Researcher: How does a small helical binder hold on to a surface that mixes aromatic rings with charged side chains? The target is a HEPN domain-containing protein.

Target sequence: MKKNREEALRWLDQAEYDLESAKRNYENEIYAYACFMCEQSAQKTLKAYLYFKGERYIWEHSIQKLVEKCKNYDEEITKFLTTGAILDKYYLTTRYPDAIAPPAVPYQSFTRKEAEEAIHLTSELFLFVKNKIIV

Starting binder: QPPSFEALMKFLKELQKAIKKYSKSDDPDRDLQLASLKNELEEFKSALRIYGEDIEEQDDDGDTEEALEEYAILIAEYNEILAALREAMRALRQ

Backbone model:
Amino acid sequence: MKKNREEALRWLDQAEYDLESAKRNYENEIYAYACFMCEQSAQKTLKAYLYFKGERYIWEHSIQKLVEKCKNYDEEITKFLTTGAILDKYYLTTRYPDAIAPPAVPYQSFTRKEAEEAIHLTSELFLFVKNKIIV
Amino acid sequence: QPPSFEALMKFLKELQKAIKKYSKSDDPDRDLQLASLKNELEEFKSALRIYGEDIEEQDDDGDTEEALEEYAILIAEYNEILAALREAMRALRQ
């Protein structure tokens, strides 16, 4: 119980750091990094929620699938399924694809609009989960 | 179900291979790849904490001593990989 909360808070802190990093990259017009950091923040946010609920050994990296797992505890979270589908496009899979072929250059010309949307969606998800853990 | 010692060691070896690959790479997205590997290593650190907690919940018998020895090996390997990752990421700033 106490260790579940401690693990959840660690992940939530990391998620917040990544979200703030996304905002800084956006302000510096580094949109690919902003989108990547949003994906990482959202993933960590959902893992924080699952650890808070007592889940162990969470290996899932899809935000959409993580939302599906969280749905078992809180059906309201399903409003973020579309968020998951959008942010999953920014996930780098360095070890699970074939290790012979490295990824192309950082996701070619990500736009300001994409980064803005990613930050907005991630911020909404983060605040939703934070309010469930901190309340 | 907790993962086995062998599964956790395999995971670390795969991480180590990926870190070595990208620490010497001149790919344009090298820094994003290393950041992604850092996140996977943080994920593994959480698994290690939970693995240690699961050992502590066992009764004190001979099986616990072997599990603690394996846990120490995992910790040592994790720390070596973490050091290698930190060195690779420091070189990015050069």

Modeller: Burying rings is generally favorable, but burying a charge without a partner is costly. Every structure here, and every gain, loss or tie, is a computed estimate rather than a measurement. Each binder mutant is compared with the parent, the best design so far.

Researcher: Take tyrosine in place of Pro3, which touches target Tyr57, and phenylalanine in place of Glu43, which contacts target Lys47, Trp59 and His61.

Modeller: The predicted effect is negative. Tyr3 adds target Trp59, but Phe43 loses the salt bridge to Lys47 and hydrogen bond to His61, which may outweigh the added packing.

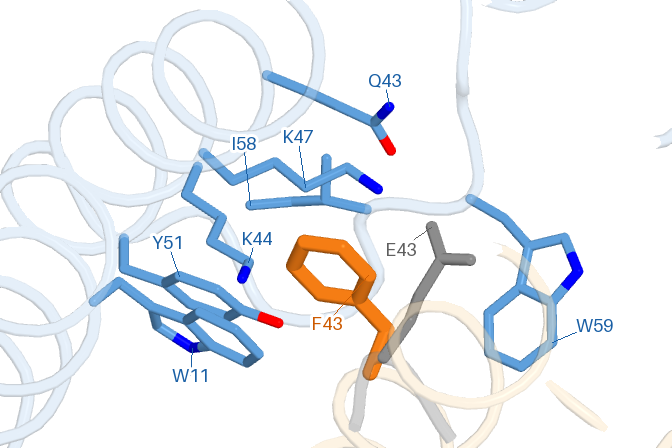
Phenylalanine (orange) in place of Glu43 (gray), with target residues (blue) including Trp11, Lys47 and Trp59. Throughout, dashed lines are the polar contacts of just the one model drawn; only those that persist from model to model count as bonds in the text.

Researcher: What about arginine in place of Ile50, which rests against target Arg56 and Tyr57?

Modeller: The predicted effect is neutral, so the parent stays. Arg50 pairs with target Glu7, but binder Glu14 loses its bridge to target Arg95, perhaps an even trade.

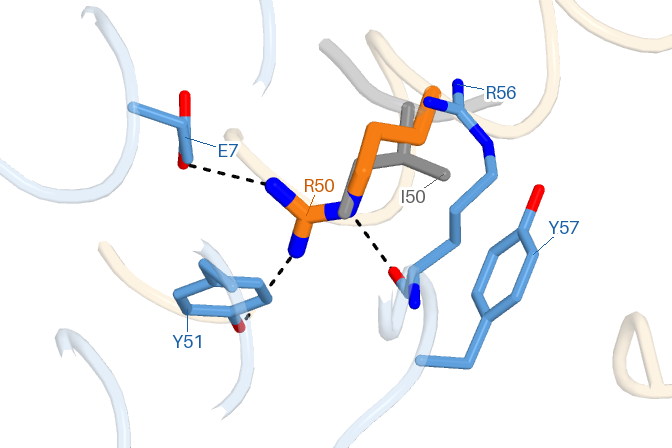
Arginine in place of Ile50, near target Glu7, Arg56 and Tyr57.

Researcher: And phenylalanine in place of Tyr22, which has no steady contact, with aspartate in place of Arg49, which bridges to target Glu7 beside Arg10?

Modeller: The predicted effect is strongly negative, and the binder cannot be placed reliably. Asp49 might repel Glu7, but that is conjecture.

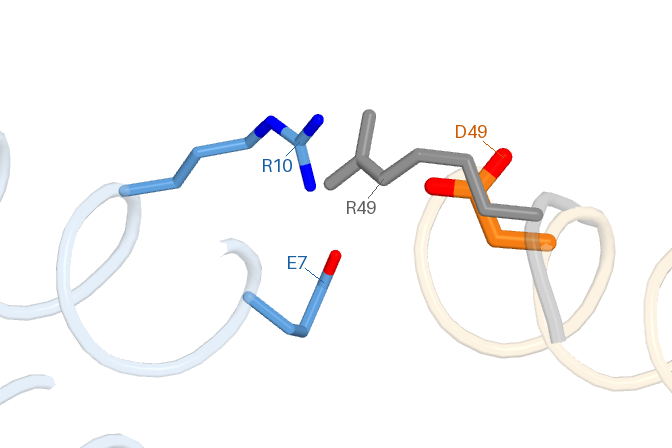
Aspartate in place of Arg49, overlaid on the parent's pose, near target Glu7 and Arg10.

Researcher: In helix 2, consider isoleucine in place of Phe44, which grazes target Trp59, and leucine in place of Ala47, which touches target Tyr57 and Trp59.

Modeller: The predicted effect is positive, and both mutations enter the parent. Ile44 now sits against Trp59, and Leu47 meets both rings. Together they probably fit this aromatic patch more closely.

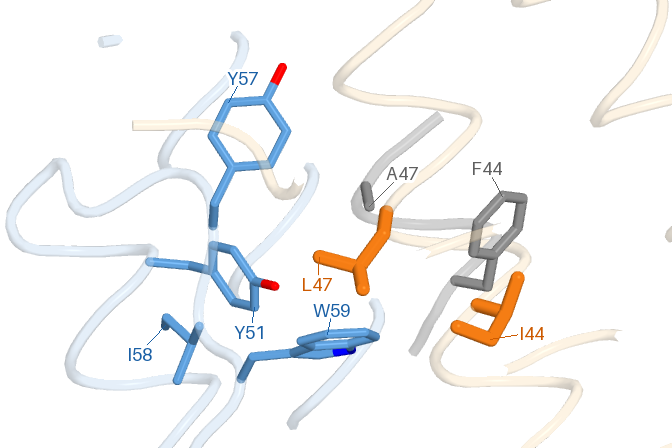
Isoleucine and leucine in place of Phe44 and Ala47, near target Tyr57 and Trp59.

Researcher: How about aspartate in place of Glu43, which now contacts target Trp11, Lys47, His61 and Tyr96?

Modeller: It has a negative predicted effect. Asp43 keeps the salt bridge but loses Tyr96 and its packing against His61, so shorter reach may matter in this parent.

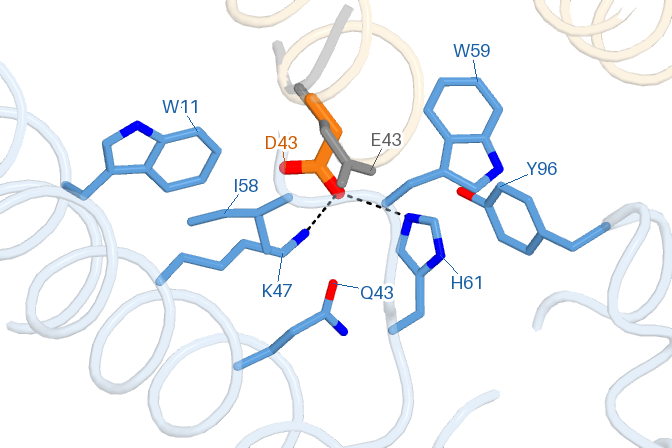
Aspartate in place of Glu43, near target Lys47, His61 and Tyr96.

Researcher: Binder Glu40 bridges to target Arg95 and hydrogen-bonds to target Thr93. What does isoleucine do in its place?

Modeller: The predicted effect is strongly negative. Ile40 touches target Thr93 and Thr94 but can form neither polar link, the likely cost.

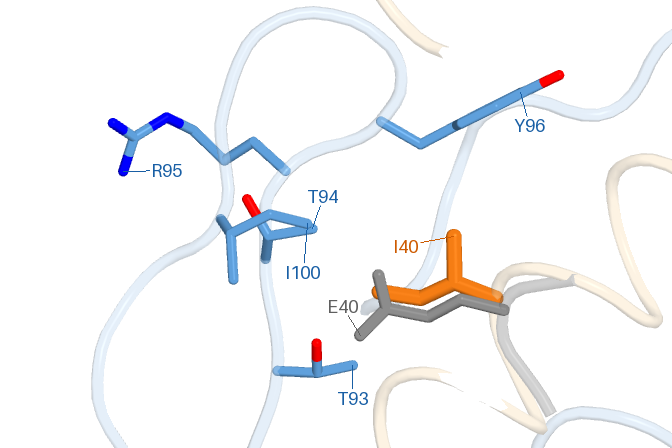
Isoleucine in place of Glu40, near target Thr93 and Arg95.

Researcher: Consider alanine in place of Asp29, which lies against target Tyr107, and lysine in place of binder Tyr51, which skims target Tyr57.

Modeller: Their predicted effect is negative. Both new residues only brush those tyrosines. Reduced Tyr107 contact may contribute, though either mutation could be responsible.

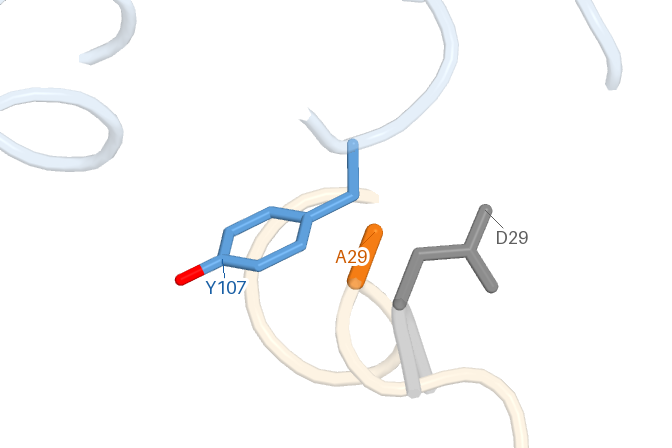
Alanine in place of Asp29, near target Tyr107.

Researcher: And phenylalanine in place of Gln33, which scarcely reaches target Leu92 and Arg95?

Modeller: The predicted effect is positive, making this the parent. Phe33 nestles against target Ile100, Ala101, Pro102 and Tyr107, while helix 1 also gains contact with Ile100. The ring probably buries an underused nonpolar surface.

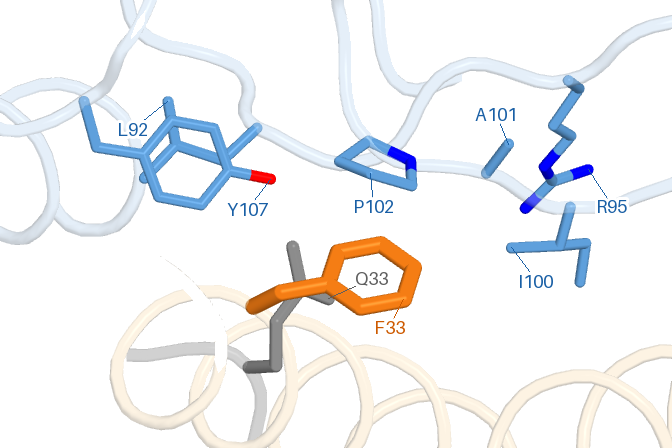
Phenylalanine in place of Gln33, near target Ile100, Pro102 and Tyr107.

Researcher: What of glycine in place of Pro2, which touches target Tyr57, and tyrosine in place of Glu40, which bonds with target His61, Tyr91 and Arg95?

Modeller: The predicted effect is large and negative. Tyr40 hydrogen-bonds to target Tyr91 and Thr93 but loses the Arg95 bridge, while Gly2 nearly leaves Tyr57. Hydrogen bonds may not substitute for charge here.

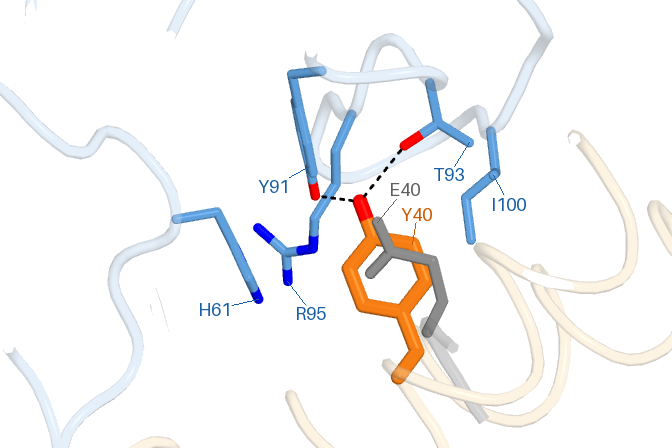
Tyrosine in place of Glu40, near target Tyr91, Thr93 and Arg95.

Researcher: Take serine in place of Asn39, which hydrogen-bonds to target Gln40, with aspartate in place of Glu43, currently contacting target Lys47, Trp59 and His61.

Modeller: The pair's predicted effect is positive, and both are carried forward. The shorter residues keep only the Gln40 hydrogen bond and Lys47 bridge, so the contacts don't explain the gain. Asp43 alone was unfavorable earlier; Ser39 or the changed parent may make the difference.

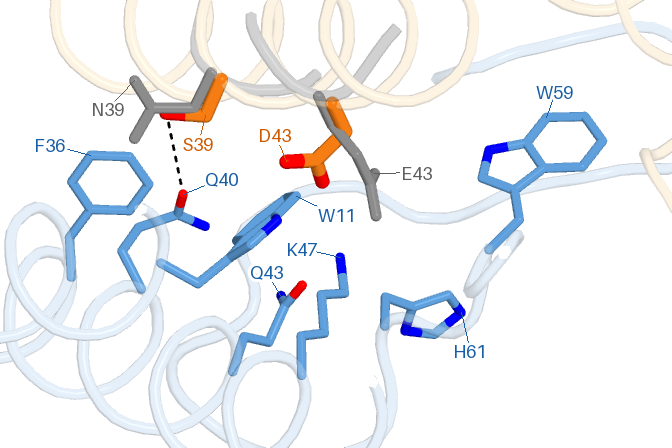
Serine and aspartate in place of Asn39 and Glu43, near target Gln40 and Lys47.

Researcher: What about alanine in place of Leu47, which lies against target Tyr57 and Trp59?

Modeller: The predicted effect is strongly negative. Ala47 merely grazes Trp59. This isolates position 47 and suggests that leucine's bulk is needed to cover both rings well.

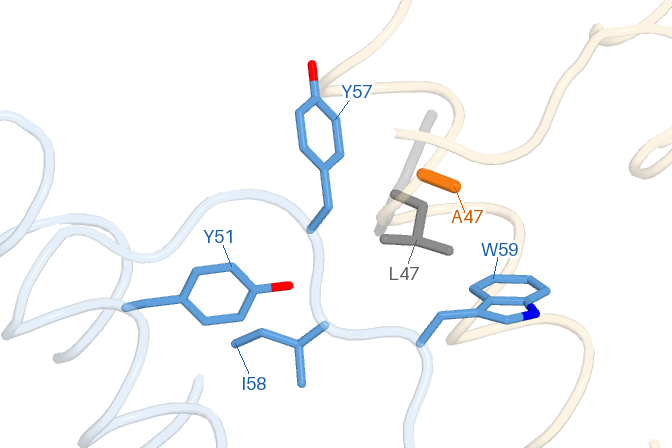
Alanine in place of Leu47, near target Tyr57 and Trp59.

Researcher: And glycine in place of Pro2, beside target Tyr57, with arginine in place of Phe11, which meets target Trp59, Arg95 and Ile100 from helix 1?

Modeller: Here the predicted effect is negative. Arg11 loses Ile100 and brings positive charge near Arg95, while Gly2 hardly reaches Tyr57. Repulsion and lost packing could both contribute.

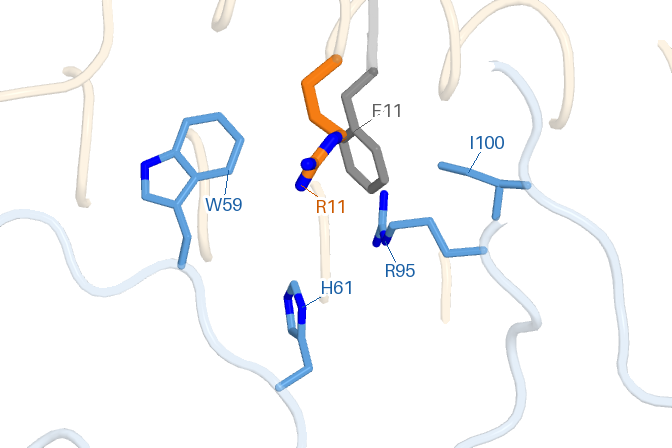
Arginine in place of Phe11, near target Trp59, Arg95 and Ile100.

Researcher: Consider alanine in place of Leu47 with lysine in place of binder Tyr51. Both old residues touch target Tyr57, and the leucine also meets target Trp59.

Modeller: The predicted effect is strongly negative. Ala47 loses Trp59, and Lys51 only skims Tyr57. The alanine alone was already costly, so it may account for this.

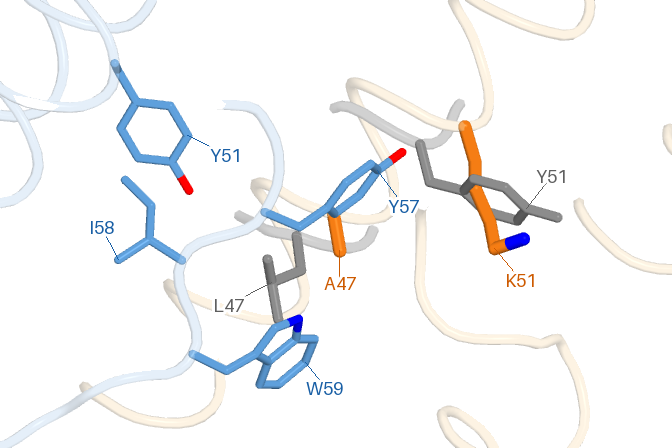
Alanine and lysine in place of binder Leu47 and Tyr51, near target Tyr57 and Trp59.

Researcher: How about methionine in place of Leu32, among target Ala32, Tyr33, Phe36, Leu92 and Tyr107, and glutamate in place of Asp54, which bridges to target Lys3 and Arg56?

Modeller: They have a large negative predicted effect. Met32 keeps the same neighbors, while Glu54 keeps Arg56 but loses Lys3. Those contacts hardly explain so large a drop.

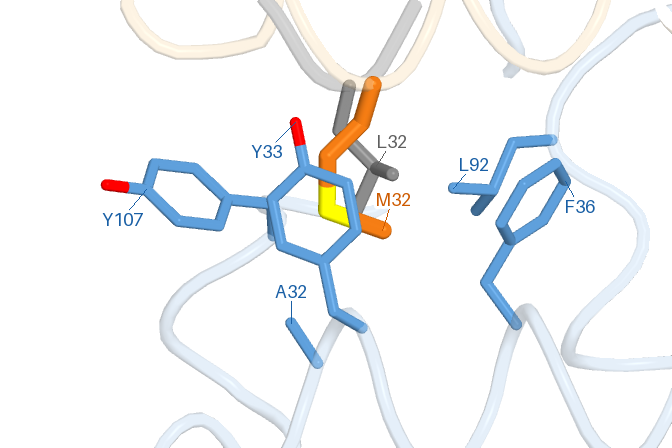
Methionine in place of Leu32, near target Tyr33, Phe36 and Leu92.

Researcher: Take leucine in place of Asp29, which hydrogen-bonds to the target backbone at Tyr107 and Gln108, and methionine in place of Ile44, against target Trp59.

Modeller: The predicted effect is strongly negative. Leu29 touches target Val105 and Tyr107 without those bonds, and Met44 has little contact with Trp59. Either loss could matter.

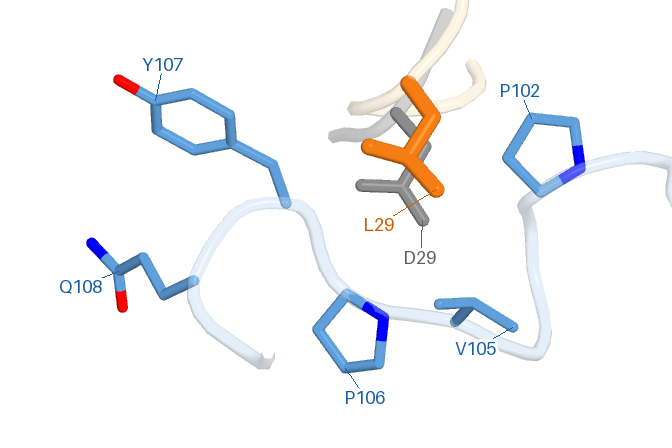
Leucine in place of Asp29, near target Val105, Tyr107 and Gln108.

Researcher: What of glutamine in place of both Ser36, which contacts target Phe36, Leu92 and Thr93, and Ala72, which has no steady contact from helix 3?

Modeller: Their predicted effect is negative. Gln36 adds hydrogen bonds to the target backbone, and Gln72 finds no partner. Binder Phe33 loses target Tyr107, so the extra bulk may disturb nearby packing.

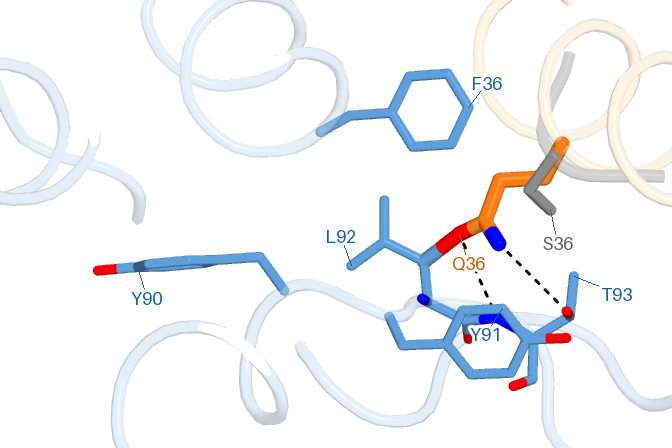
Glutamine in place of Ser36, near target Phe36, Leu92 and Thr93.

Researcher: And leucine in place of Phe33, against target Ala101, Pro102 and Tyr107, with glycine in place of Glu40, which bonds with target Tyr91 and Arg95?

Modeller: The predicted effect is strongly negative. Neither replacement holds a steady contact. Losing both the ring's packing and the salt bridge is the likely cause, and glycine may also loosen the helix.

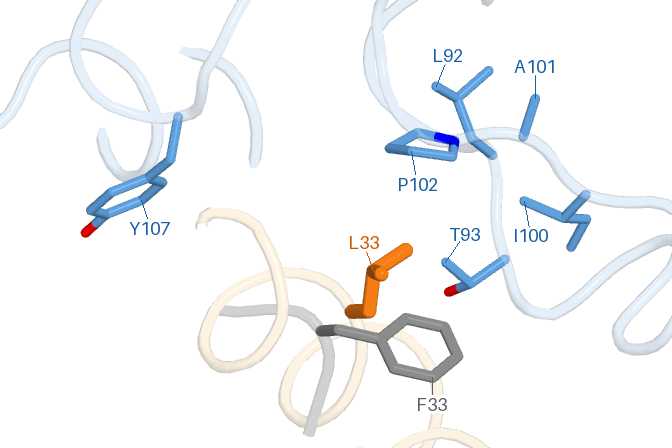
Leucine in place of Phe33, near target Ala101, Pro102 and Tyr107.

Researcher: Which design comes out best overall?

Modeller: The one carrying Phe33, Ser39, Asp43, Ile44 and Leu47. It is predicted to be far better than the start, with a confidently modelled interface.

Final binder: QPPSFEALMKFLKELQKAIKKYSKSDDPDRDLFLASLKSELEDIKSLLRIYGEDIEEQDDDGDTEEALEEYAILIAEYNEILAALREAMRALRQ

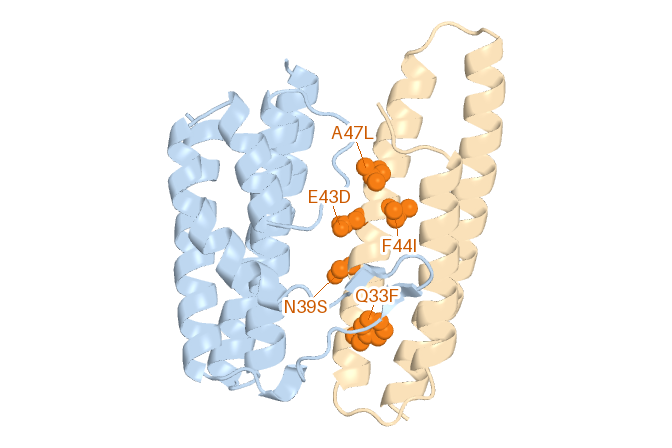
The final complex, with the target pale blue, the binder pale orange and the changed side chains as orange spheres.

Researcher: So what does this target want from a binder?

Modeller: The predictions favor nonpolar anchors along helix 2: leucine at 47 against target Tyr57 and Trp59, and an aromatic ring at 33 against target Ala101, Pro102 and Tyr107. Between them, they favor glutamate at 40, paired with target Arg95. Single mutations support all three.

Paired mutations give less certain support for keeping binder Phe11, Leu32 and Ile44 for packing, Asp29 for hydrogen bonds to the target backbone, a small residue at 36, and Arg49 and Asp54 opposite complementary charges. Position 43 appears to suit an acid facing target Lys47, with the preferred length depending on context.

The predictions disfavor shrinking Leu47 to alanine, removing the charge of Glu40 and, more tentatively, placing positive charge beside target Arg95. Extra hydrogen bonds alone do not ensure a predicted gain.